Student: The target is 8-oxo-dGTP diphosphatase from an unclassified Candidatus Omnitrophota, and the binder is a nanobody.
Target sequence: MKPHLDVVAGLIKQGDKILISQRKENDTFGLLWEFPGGKIEEGESLEEALKREIKEELGVEIKSKKLIHTFEDETEKLKITVYLLEGEITKGKLQALECNNFAMVSLEKLKEFELAPVDKKILHFLQCNYKATPPEEN
Starting nanobody: QVQLAESGGGLVQPGGSLRLSCSASGGTFSTYVMGWYRQAPGKQRELVASISSGIPIRTNYADSVKGRFTISRDNVEKRVYLEMNNLKPEDTAVYYCNAINLRDDYWGQGTQVTVSS

Modelled complex:
């Protein structure tokens, strides 16, 4: 068995563009791209965790929407559960506060980025089951 | 950078108890899943217990230690503990503290636990 890490990640949109961030060069998996997010702290909802992580990493406020999907993954050393939430930027200007860089890109262009291993599963899911600008349901 | 230091190992009789402690320095302790591993002579290192960094709070135990061992953590003091009760000779091993997340995988130097009459 392996230790189990739980994280949130955001499908954070502005129009038809999706936010991704690049890990710092000296980090594990340095310079790979990811859907931004991070740990869930005790007492936080998934939405609260995502809002906090995005503010810390990228300096913007988001409106979190629903949980889209949960991804299970495994490395040589970790079991991982990623809770993917939808979100939209509501306030602030993007800054690379805890990452090397960021980009706002269309879903089709995401395949051109070198994604971290877990984030490749997210991209595959989105390409099969989701569109960058789906009709609003309410 | 995180540095880990174990303590609390020793020699104990079967049925006895020990409490292992691991102190962490440097880095952000709260971002790691903390674990205790052990390695007996001639065997591969195995996960004994792990505890998540946040919510959901997940603890995992190897089947061989369930009900006897308890992992806990103190994020303020940057410590993780392993309470070991009803110790058996097969629990004899070097016990290692581990701090892991997607970026980092840090290890302590280990502390010897010997269970023998």
């Amino acid at each position: 068995m392996k230790p189990h890490l739980d994280v949130v990640a955001g499908l954070i949109k502005q129009g038809d563009k999706i936010l991704i961030s690049q890990r710092k060069e000296n980090d594990t998996f340095g310079l790979l791209w990811e859907f931004p997010g991070g740990k869930i702290e005790e007492g936080e909802s998934l939405e609260e965790a995502l809002k906090r992580e995005i503010k810390e990493e990228l300096g913007v406020e988001i409106k979190s929407k629903k949980l889209i999907h949960t991804f299970e993954d495994e490395t040589e050393k970790l079991k991982i559960t990623v809770y993917l939430l939808e979100g939209e930027i509501t306030k602030g200007k993007l800054q690379a506060l805890e990452c090397n860089n960021f980009a706002m890109v269309s879903l089709e262009k995401l395949k051109e980025f070198e994604l971290a291993p877990v984030d490749k599963k997210i991209l595959h899911f989105l390409q099969c089951n989701y569109k960058a600008t789906p009709p609003e349901e309410n | 950078q995180v540095q880990l230091a174990e303590s609390g190992g020793g020699l104990v009789q079967p049925g006895g108890s020990l409490r292992l402690s691991c102190s962490a320095s440097g880095g952000t302790f709260s971002t790691y899943v903390m674990g205790w591993y052990r390695q007996a002579p001639g065997k591969q290192r195995e996960l004994v217990a792990s505890i998540s960094s946040g919510i959901p709070i997940r603890t995992n135990y190897a089947d061989s230690v369930k009900g006897r061992f308890t992992i806990s953590r103190d994020n303020v003091e940057k410590r993780v503990y392993l309470e070991m009760n009803n110790l058996k000779p097969e629990d004899t091993a070097v016990y290692y503290c581990n701090a892991i997340n997607l970026r980092d995988d840090y290890w302590g130097q280990g502390t010897q636990v010997t269970v023998s009459s």
Structures and binding effects alike are computed by a model here, not measured.

Student: Can you please tell me, is the design with glutamine in place of Arg58 and glutamate in place of Ile100 better, worse, or the same as the parent sequence for binding the target?

Tutor: Worse, and by a wide margin in the prediction, so the parent sequence stays. In the parent, Arg58 in CDR2 lies against the target's His4 and Asp6 and forms a salt bridge with Asp6. Ile100 in CDR3 rests on Pro3, Lys77 and Leu78 of the target. With both replacements in, the model finds no placement it trusts, so there are no new contacts to read. Glutamine has no charge to pair with Asp6, which may be part of the loss.

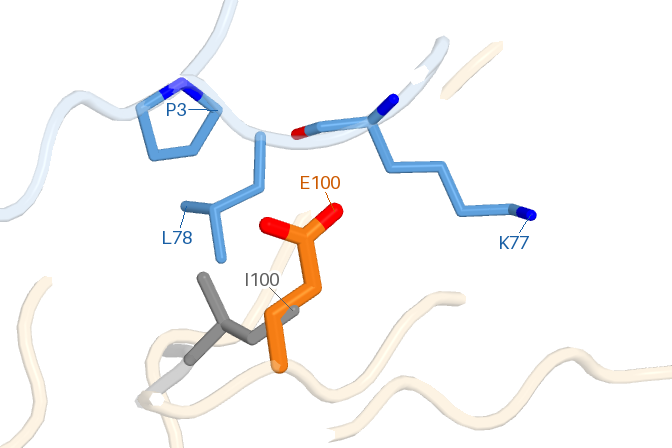
The starting side chain (gray) and its replacement (orange) for glutamate in place of Ile100, with target residues Pro3, Lys77 and Leu78 in blue. Each close-up shows one of several predicted models, with close polar atoms joined by dashes; some don't hold up in repeat predictions, and the text doesn't count them.

Student: Does putting histidine in place of Pro56 and lysine in place of Arg103 do anything to binding at all?

Tutor: Yes, it is predicted to strengthen it greatly, and both replacements join the parent sequence. Pro56 in CDR2 rests on the target's Asp6, while His56 hydrogen-bonds to Tyr83, something proline's side chain cannot do. That may help. Arg103 in CDR3 pairs with Asp27 but crowds the like-charged Arg23; Lys103 only grazes Asp27, so its direct contacts don't explain a gain. In CDR1, the side chain of Ser30 now hydrogen-bonds to the backbone of Glu42, and Thr31 reaches Glu41.

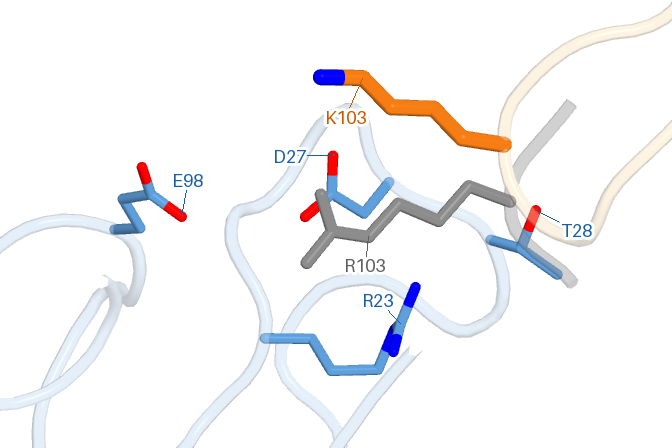
Lysine in place of Arg103, shown with target residues Arg23, Asp27, Thr28 and Glu98.

Student: Suppose lysine in place of Thr31 and tyrosine in place of Arg58 were introduced into the binder. What would happen to its binding?

Tutor: It would probably weaken a great deal, so the parent sequence is kept. Thr31 touches the target's Lys39 and Glu41, whereas Lys31 just grazes Lys39. Tyr58 still lies on His4 and Asp6 and hydrogen-bonds to Asp6, but the salt bridge is gone, as is Arg58's hydrogen bond to Tyr83. Ser30 also lets go of Glu42, and Ile55 leaves Tyr83. A neutral tyrosine is likely a poor substitute for a positive charge facing Asp6.

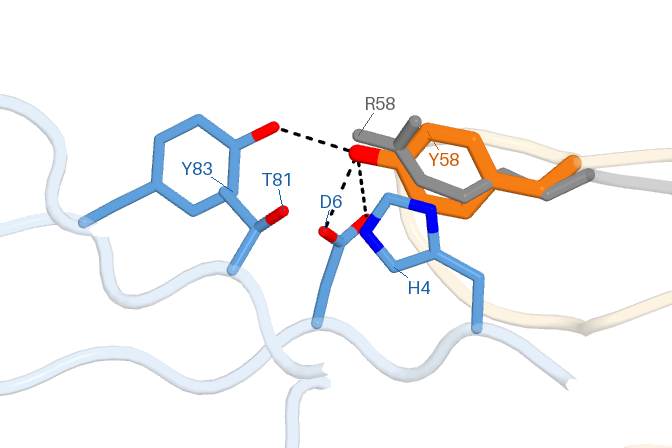
Tyrosine in place of Arg58, shown with target residues His4, Asp6, Thr81 and Tyr83.

Student: Is the design with valine in place of Ser52 and tyrosine in place of Arg58 better, worse, or the same as the parent sequence?

Tutor: Much worse, according to the prediction, and neither replacement is kept. Ser52 in CDR2 has only a glancing contact with the target's His4, so there is little to lose there directly. Arg58 has its salt bridge with Asp6 and its hydrogen bond to Tyr83. The model cannot place the new pair with confidence. Losing the charge opposite Asp6 is a plausible cause, though valine's share is unknown.

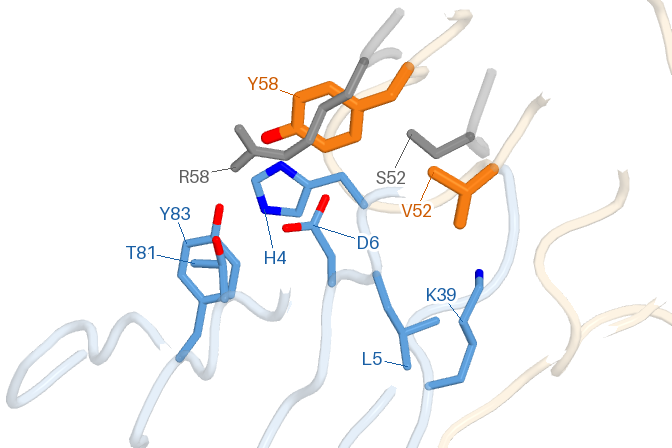
Tyrosine in place of Arg58 and valine in place of Ser52, shown with target residues His4, Leu5, Asp6, Lys39, Thr81 and Tyr83.

Student: Does leucine in place of Gly54, together with tyrosine in place of Leu102, do anything to binding?

Tutor: Yes, the model expects it to weaken binding severely, and the parent sequence stands. Gly54 in CDR2 hardly meets the target's Ile40; Leu54 lies on both Ile40 and Asp6. In CDR3, Tyr102 keeps Leu102's contacts with Leu5 and Ile80 and adds Val7, but the backbone hydrogen bond to Thr28 disappears. Elsewhere, Ser30 loses Glu42 and Leu47 loses Pro3. New bulk at these positions probably disturbs the surrounding fit, even as it makes contacts of its own.

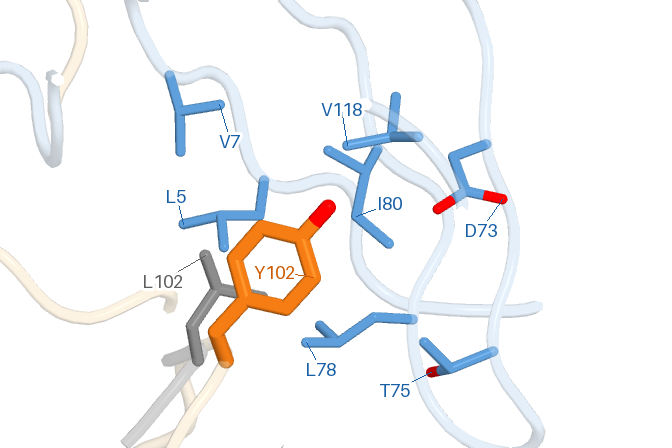
Tyrosine in place of Leu102, shown with target residues Leu5, Val7, Asp73, Thr75, Leu78, Ile80 and Val118.

Student: Suppose methionine replaced Ser30 and phenylalanine replaced Ile55. What would happen?

Tutor: Binding would likely become much weaker, so the parent sequence remains. Met30 still touches the target's Glu42, but serine's hydrogen bond to the Glu42 backbone is lost, as expected when a polar side chain gives way to a nonpolar one. In CDR2, Ile55 sits among Ile40, Leu46 and Tyr83; Phe55 keeps the first two and loses Tyr83. Which replacement costs more can't be told from this pair.

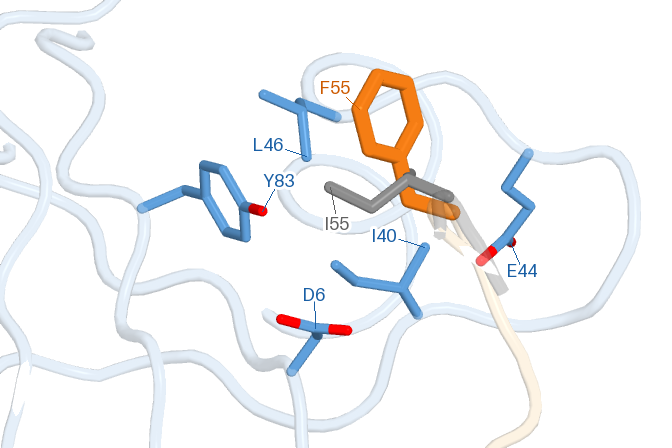
Phenylalanine in place of Ile55, shown with target residues Asp6, Ile40, Glu44, Leu46 and Tyr83.

Student: Can you tell me whether leucine in place of Ser52 with asparagine in place of Arg58 is better, worse, or the same as the parent sequence?

Tutor: Worse by a large margin, as predicted, and not carried forward. Ser52 just brushes the target's His4, while Arg58 holds His4, Asp6 and Tyr83. With both replaced, no trustworthy placement emerges. Asparagine is shorter than arginine and uncharged, so it likely cannot make up for the lost pairing with Asp6; what leucine contributes stays open.

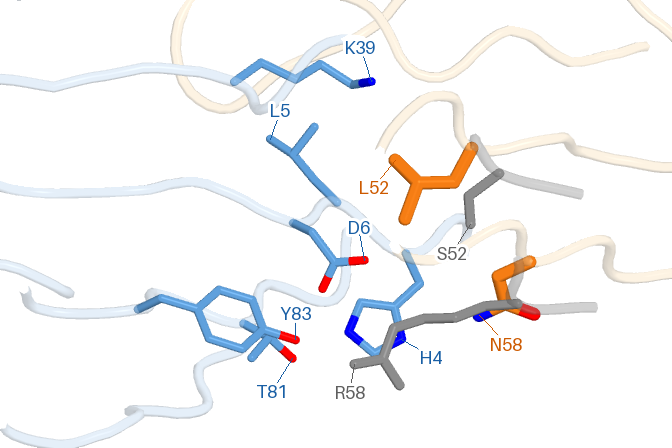
Asparagine in place of Arg58 and leucine in place of Ser52, shown with target residues His4, Leu5, Asp6, Lys39, Thr81 and Tyr83.

Student: Does aspartate in place of Thr31 plus tyrosine in place of Arg58 affect binding at all?

Tutor: Yes, it is predicted to weaken it strongly, and the parent sequence is unchanged. Asp31 does gain a salt bridge with the target's Lys39, but it also sits near the like-charged Glu41. Tyr58 again touches His4 and hydrogen-bonds to Asp6 without the salt bridge or the bond to Tyr83. His56 picks up a hydrogen bond to Asp6, while Ser30 drops Glu42. The gains apparently don't repay the loss of arginine's charge.

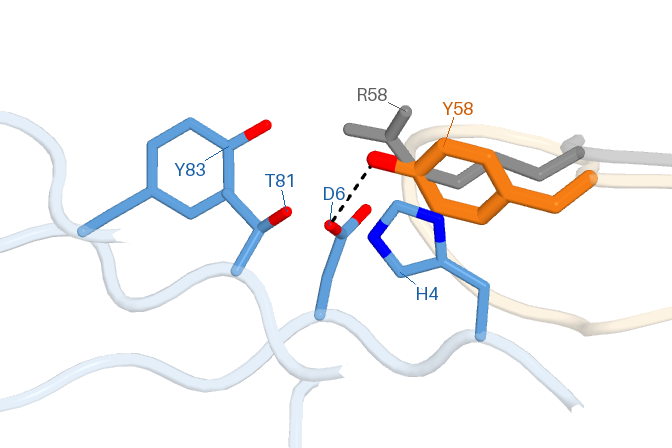
Tyrosine in place of Arg58, here paired with aspartate in place of Thr31, shown with target residues His4, Asp6, Thr81 and Tyr83.

Student: Suppose leucine in place of Arg58 and valine in place of Ile100 were introduced. What would happen to binding?

Tutor: It would probably weaken greatly, so both are left out. Arg58 gives up its contacts with the target's His4, Asp6 and Tyr83, and Ile100 its place on Pro3, Lys77 and Leu78. The model offers no dependable placement for the new side chains. Valine is only a slightly smaller nonpolar side chain, whereas leucine removes a charge that pairs with Asp6, so leucine is the likelier culprit, though the pair doesn't prove it.

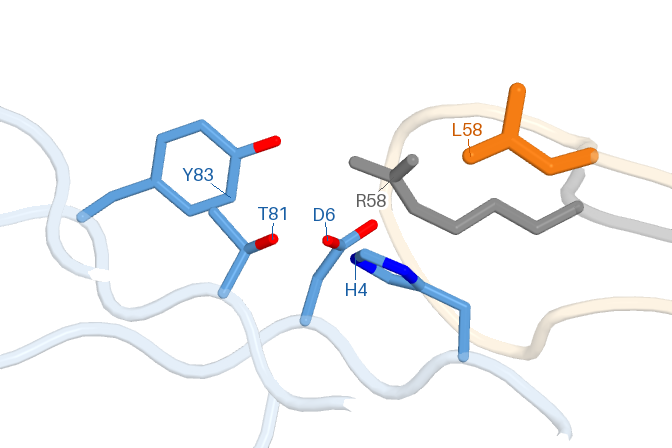
Leucine in place of Arg58, shown with target residues His4, Asp6, Thr81 and Tyr83.

Student: Is the design with lysine in place of Thr31 and lysine in place of Asp104 better, worse, or the same as the parent sequence?

Tutor: Better, by prediction, and both lysines enter the parent sequence. Lys31 now forms salt bridges with the target's Glu41, Glu53 and Glu56, despite having Arg52 nearby. Asp104 in CDR3 has no steady contact, while Lys104 pairs with Asp27. Ser30 shifts too: its backbone hydrogen-bonds to Lys39 and its side chain to Glu41, in exchange for Glu42. Positive charge probably suits these acidic surroundings. The two lysines arrive together, so their shares can't be separated.

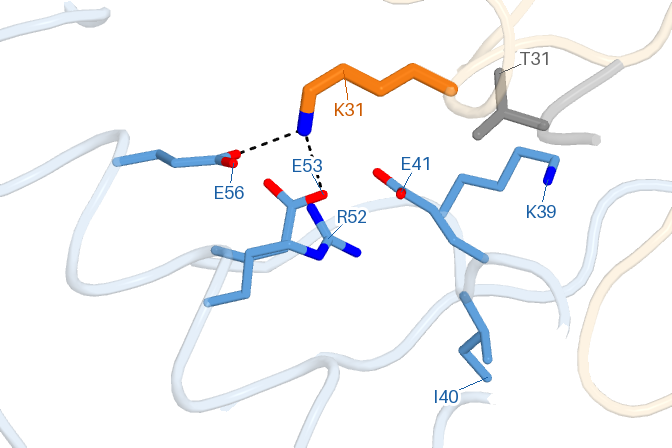
Lysine in place of Thr31, shown with target residues Lys39, Ile40, Glu41, Arg52, Glu53 and Glu56.

Student: Does threonine in place of Ser53, along with tyrosine in place of Arg58, do anything to binding?

Tutor: Yes, it is predicted to weaken it, and the parent sequence stays. In CDR2, the backbone of Ser53 hydrogen-bonds to the target's Lys39 and the residue rests on Glu42; Thr53 merely skims Ile40 and Glu42. Tyr58 swaps the salt bridge with Asp6 for a hydrogen bond. Lys31 also loses its pairing with Glu41, and Asn101 and Leu102 come away from Leu5. The missing charge at position 58 is again a likely contributor.

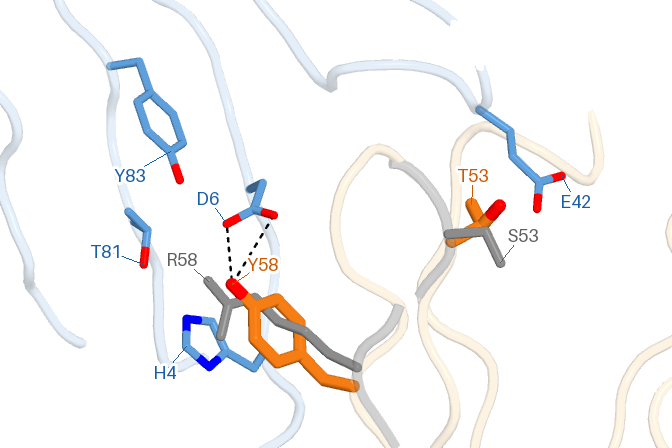
Tyrosine in place of Arg58 and threonine in place of Ser53, shown with target residues His4, Asp6, Glu42, Thr81 and Tyr83.

Student: Suppose aspartate replaced Ser30 and threonine replaced Ile55. What would happen to binding?

Tutor: It would likely weaken a great deal, and neither is adopted. Asp30 keeps the backbone hydrogen bond to the target's Lys39 but loses Glu41. Thr55 leaves Ile40, Leu46 and Tyr83, and its side chain hydrogen-bonds to the backbones of Glu41 and Glu44 instead. Lys31 loses its salt bridges with Glu53 and Glu56. Threonine is more polar than isoleucine, which probably suits this largely nonpolar spot less well.

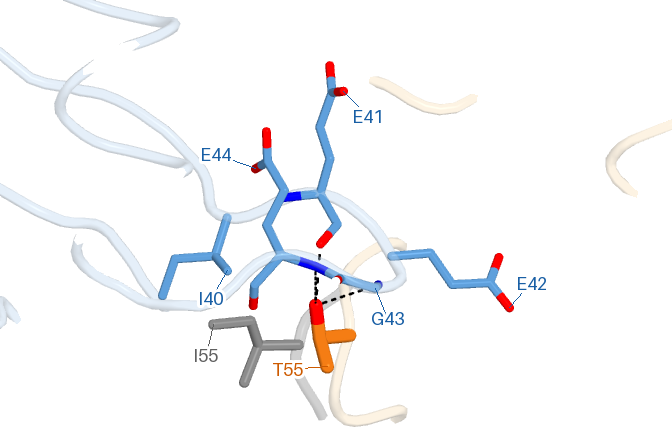
Threonine in place of Ile55, with the old binder laid onto the new pose, shown with target residues Ile40, Glu41, Glu42, Gly43 and Glu44.

Student: Can you tell me, is proline in place of Val33 with isoleucine in place of Arg58 better, worse, or the same as the parent sequence?

Tutor: Far worse in the prediction, so the parent sequence holds. Val33 in CDR1 lies on the target's Pro3 and Leu5, and Arg58 contacts His4 and pairs with Asp6. Once both change, the model cannot settle the complex convincingly. Isoleucine cannot pair with Asp6, which may explain part of the drop; proline's part is unresolved.

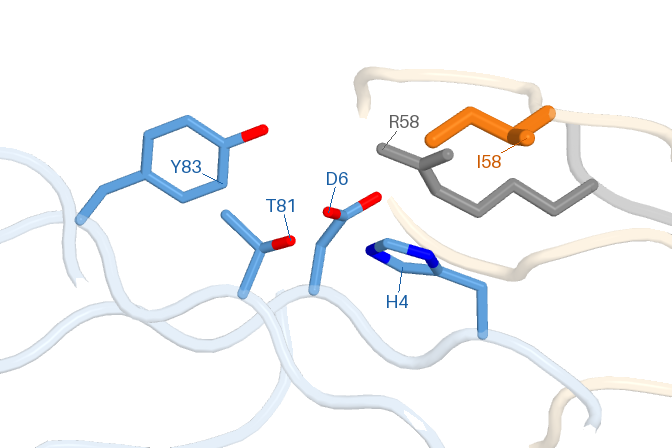
Isoleucine in place of Arg58, shown with target residues His4, Asp6, Thr81 and Tyr83.

Student: Does aspartate in place of Ser53 with arginine in place of His56 do anything to binding?

Tutor: Yes, it is expected to strengthen it, and both replacements are carried forward. Asp53 keeps the backbone hydrogen bond to the target's Lys39 and adds a salt bridge with it, though Glu42 is a like-charged neighbor. Arg56 has no steady contact and gives up histidine's hydrogen bond to Tyr83. Ser52's side chain gains a hydrogen bond to the backbone of His4, while Asn101 leaves Leu5. Opposite charges at Asp53 and Lys39 are the likeliest help; the contacts don't show what Arg56 adds.

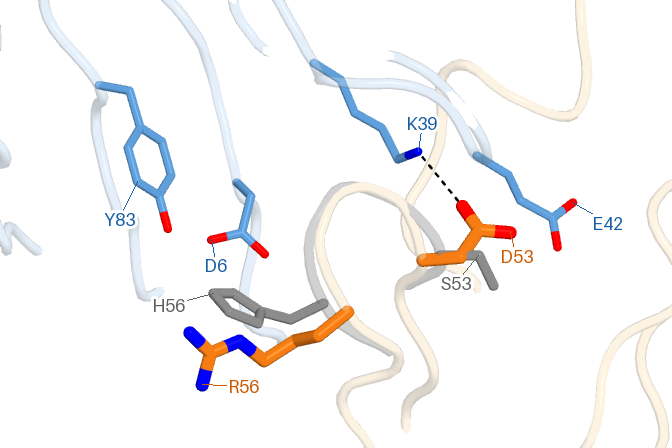
Aspartate in place of Ser53 and arginine in place of His56, shown with target residues Asp6, Lys39, Glu42 and Tyr83.

Student: Suppose asparagine in place of Gly54 and glutamine in place of Lys103 were introduced. What would happen?

Tutor: Binding would probably weaken greatly, so the parent sequence is retained. Lys103 by now forms salt bridges with the target's Glu34 and Glu57, besides touching Arg23 and Asp27 and bonding to Thr28 through its backbone. Gln103 keeps Asp27 and Thr28 but, being uncharged, loses both salt bridges, a likely cost. Asn54 reaches Asp6, Lys39 and Ile40, yet Asp53 loses its backbone bond to Lys39 and Ile55 loses Leu46.

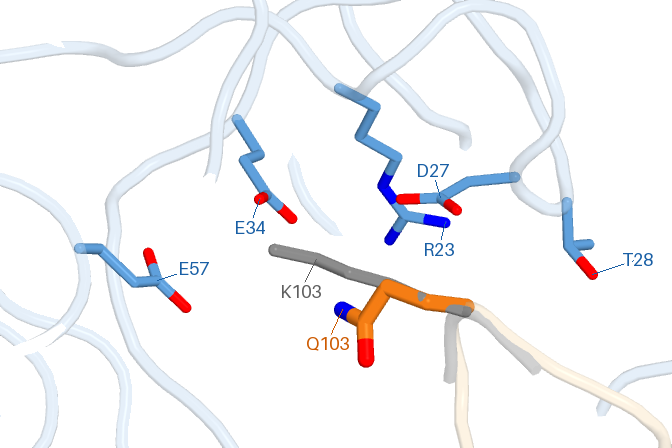
Glutamine in place of Lys103, shown with target residues Arg23, Asp27, Thr28, Glu34 and Glu57.

Student: Is the design with tyrosine in place of Arg58 and arginine in place of Lys103 better, worse, or the same as the parent sequence?

Tutor: Worse, the model predicts, and the parent sequence stays. Arg103 keeps the salt bridges with the target's Glu34 and Glu57 and the backbone bonds to Thr28, but crowds the like-charged Arg23. Tyr58 touches His4 and Asp6 and hydrogen-bonds to Asp6, without the salt bridge. Since position 103 stays largely intact, the lost charge at 58 probably matters more, though the two are not tested apart.

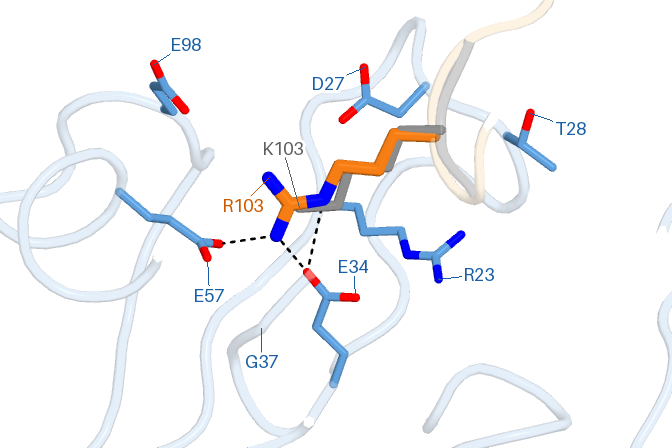
Arginine in place of Lys103, shown with target residues Arg23, Asp27, Thr28, Glu34, Gly37, Glu57 and Glu98.

Student: Does valine in place of Ser50, together with valine in place of Gly54, do anything to binding?

Tutor: Yes, it is predicted to weaken it severely, so neither is kept. Val50 in CDR2 stays on the target's Pro3, as Ser50 does, and Val54 rests on Ile40. The losses are at neighboring residues: Ser52 drops the backbone of His4, Asp53 its backbone bond to Lys39, and Asn60 the backbone of Lys2. Added bulk in CDR2 probably shifts the loop's fit.

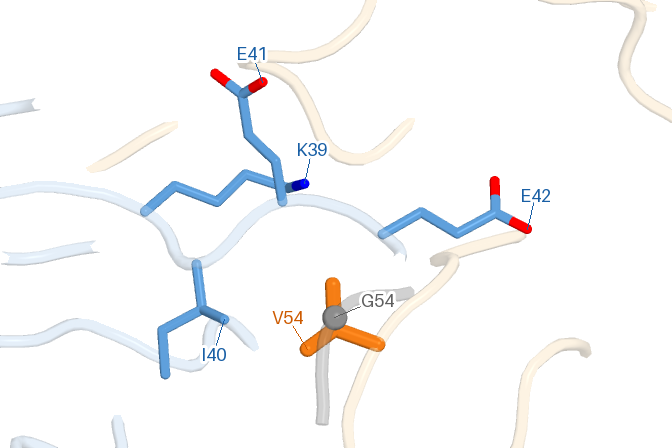
Valine in place of Gly54, shown with target residues Lys39, Ile40, Glu41 and Glu42.

Student: Suppose aspartate replaced Ser30 and methionine replaced Leu102. What would happen to binding?

Tutor: Probably little change at all, by prediction, and the parent sequence is kept. Asp30 retains the backbone bond to the target's Lys39 and still touches Glu41, but now as a like charge without the hydrogen bond. Met102 keeps Leu5, Ile80 and the backbone bond to Arg23, losing only Val7. Methionine is nonpolar like leucine, which likely makes it an easy stand-in.

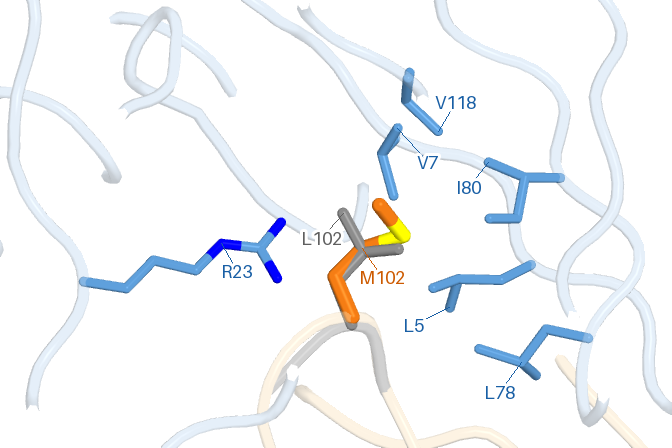
Methionine in place of Leu102, shown with target residues Leu5, Val7, Arg23, Leu78, Ile80 and Val118.

Student: Which design is best overall, and what does this target want from a binder?

Tutor: The best is the parent sequence as it now stands, predicted to be far better than the start. It carries Lys31, Asp53, Arg56, Lys103 and Lys104.
Final design: QVQLAESGGGLVQPGGSLRLSCSASGGTFSKYVMGWYRQAPGKQRELVASISDGIRIRTNYADSVKGRFTISRDNVEKRVYLEMNNLKPEDTAVYYCNAINLKKDYWGQGTQVTVSS

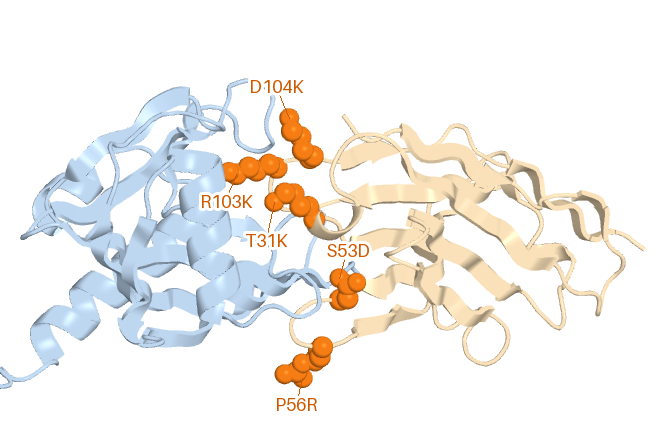
The whole final complex, target in pale blue and binder in pale orange, with the side chains that differ from the start as orange spheres.

Tutor: The predictions favor matching charge to charge. Position 58 wants arginine facing the target's Asp6: every uncharged replacement falls in a losing design, though always alongside a second change. Positions 31, 103 and 104 favor lysine near the target's acidic residues, and position 53 favors aspartate beside Lys39. Lys31 gains its salt bridges only in a design that keeps Arg58.

Nonpolar side chains suit the greasier patches: Val33 on Pro3 and Leu5, Ile55 on Ile40, Leu46 and Tyr83, Ile100 on Lys77 and Leu78, and Leu102 on Leu5, Val7 and Ile80. Methionine seems tolerated at 102. At 55, neither phenylalanine nor threonine appears in a design that holds up.

Position 54 is best left as glycine, since leucine, asparagine and valine all appear in much weaker designs, again never alone. Nonpolar replacements of Ser52 also look unwise, with the caveat that both come with a lost Arg58. Arg56 remains unexplained by its contacts. Whether any of these designs truly binds is unknown.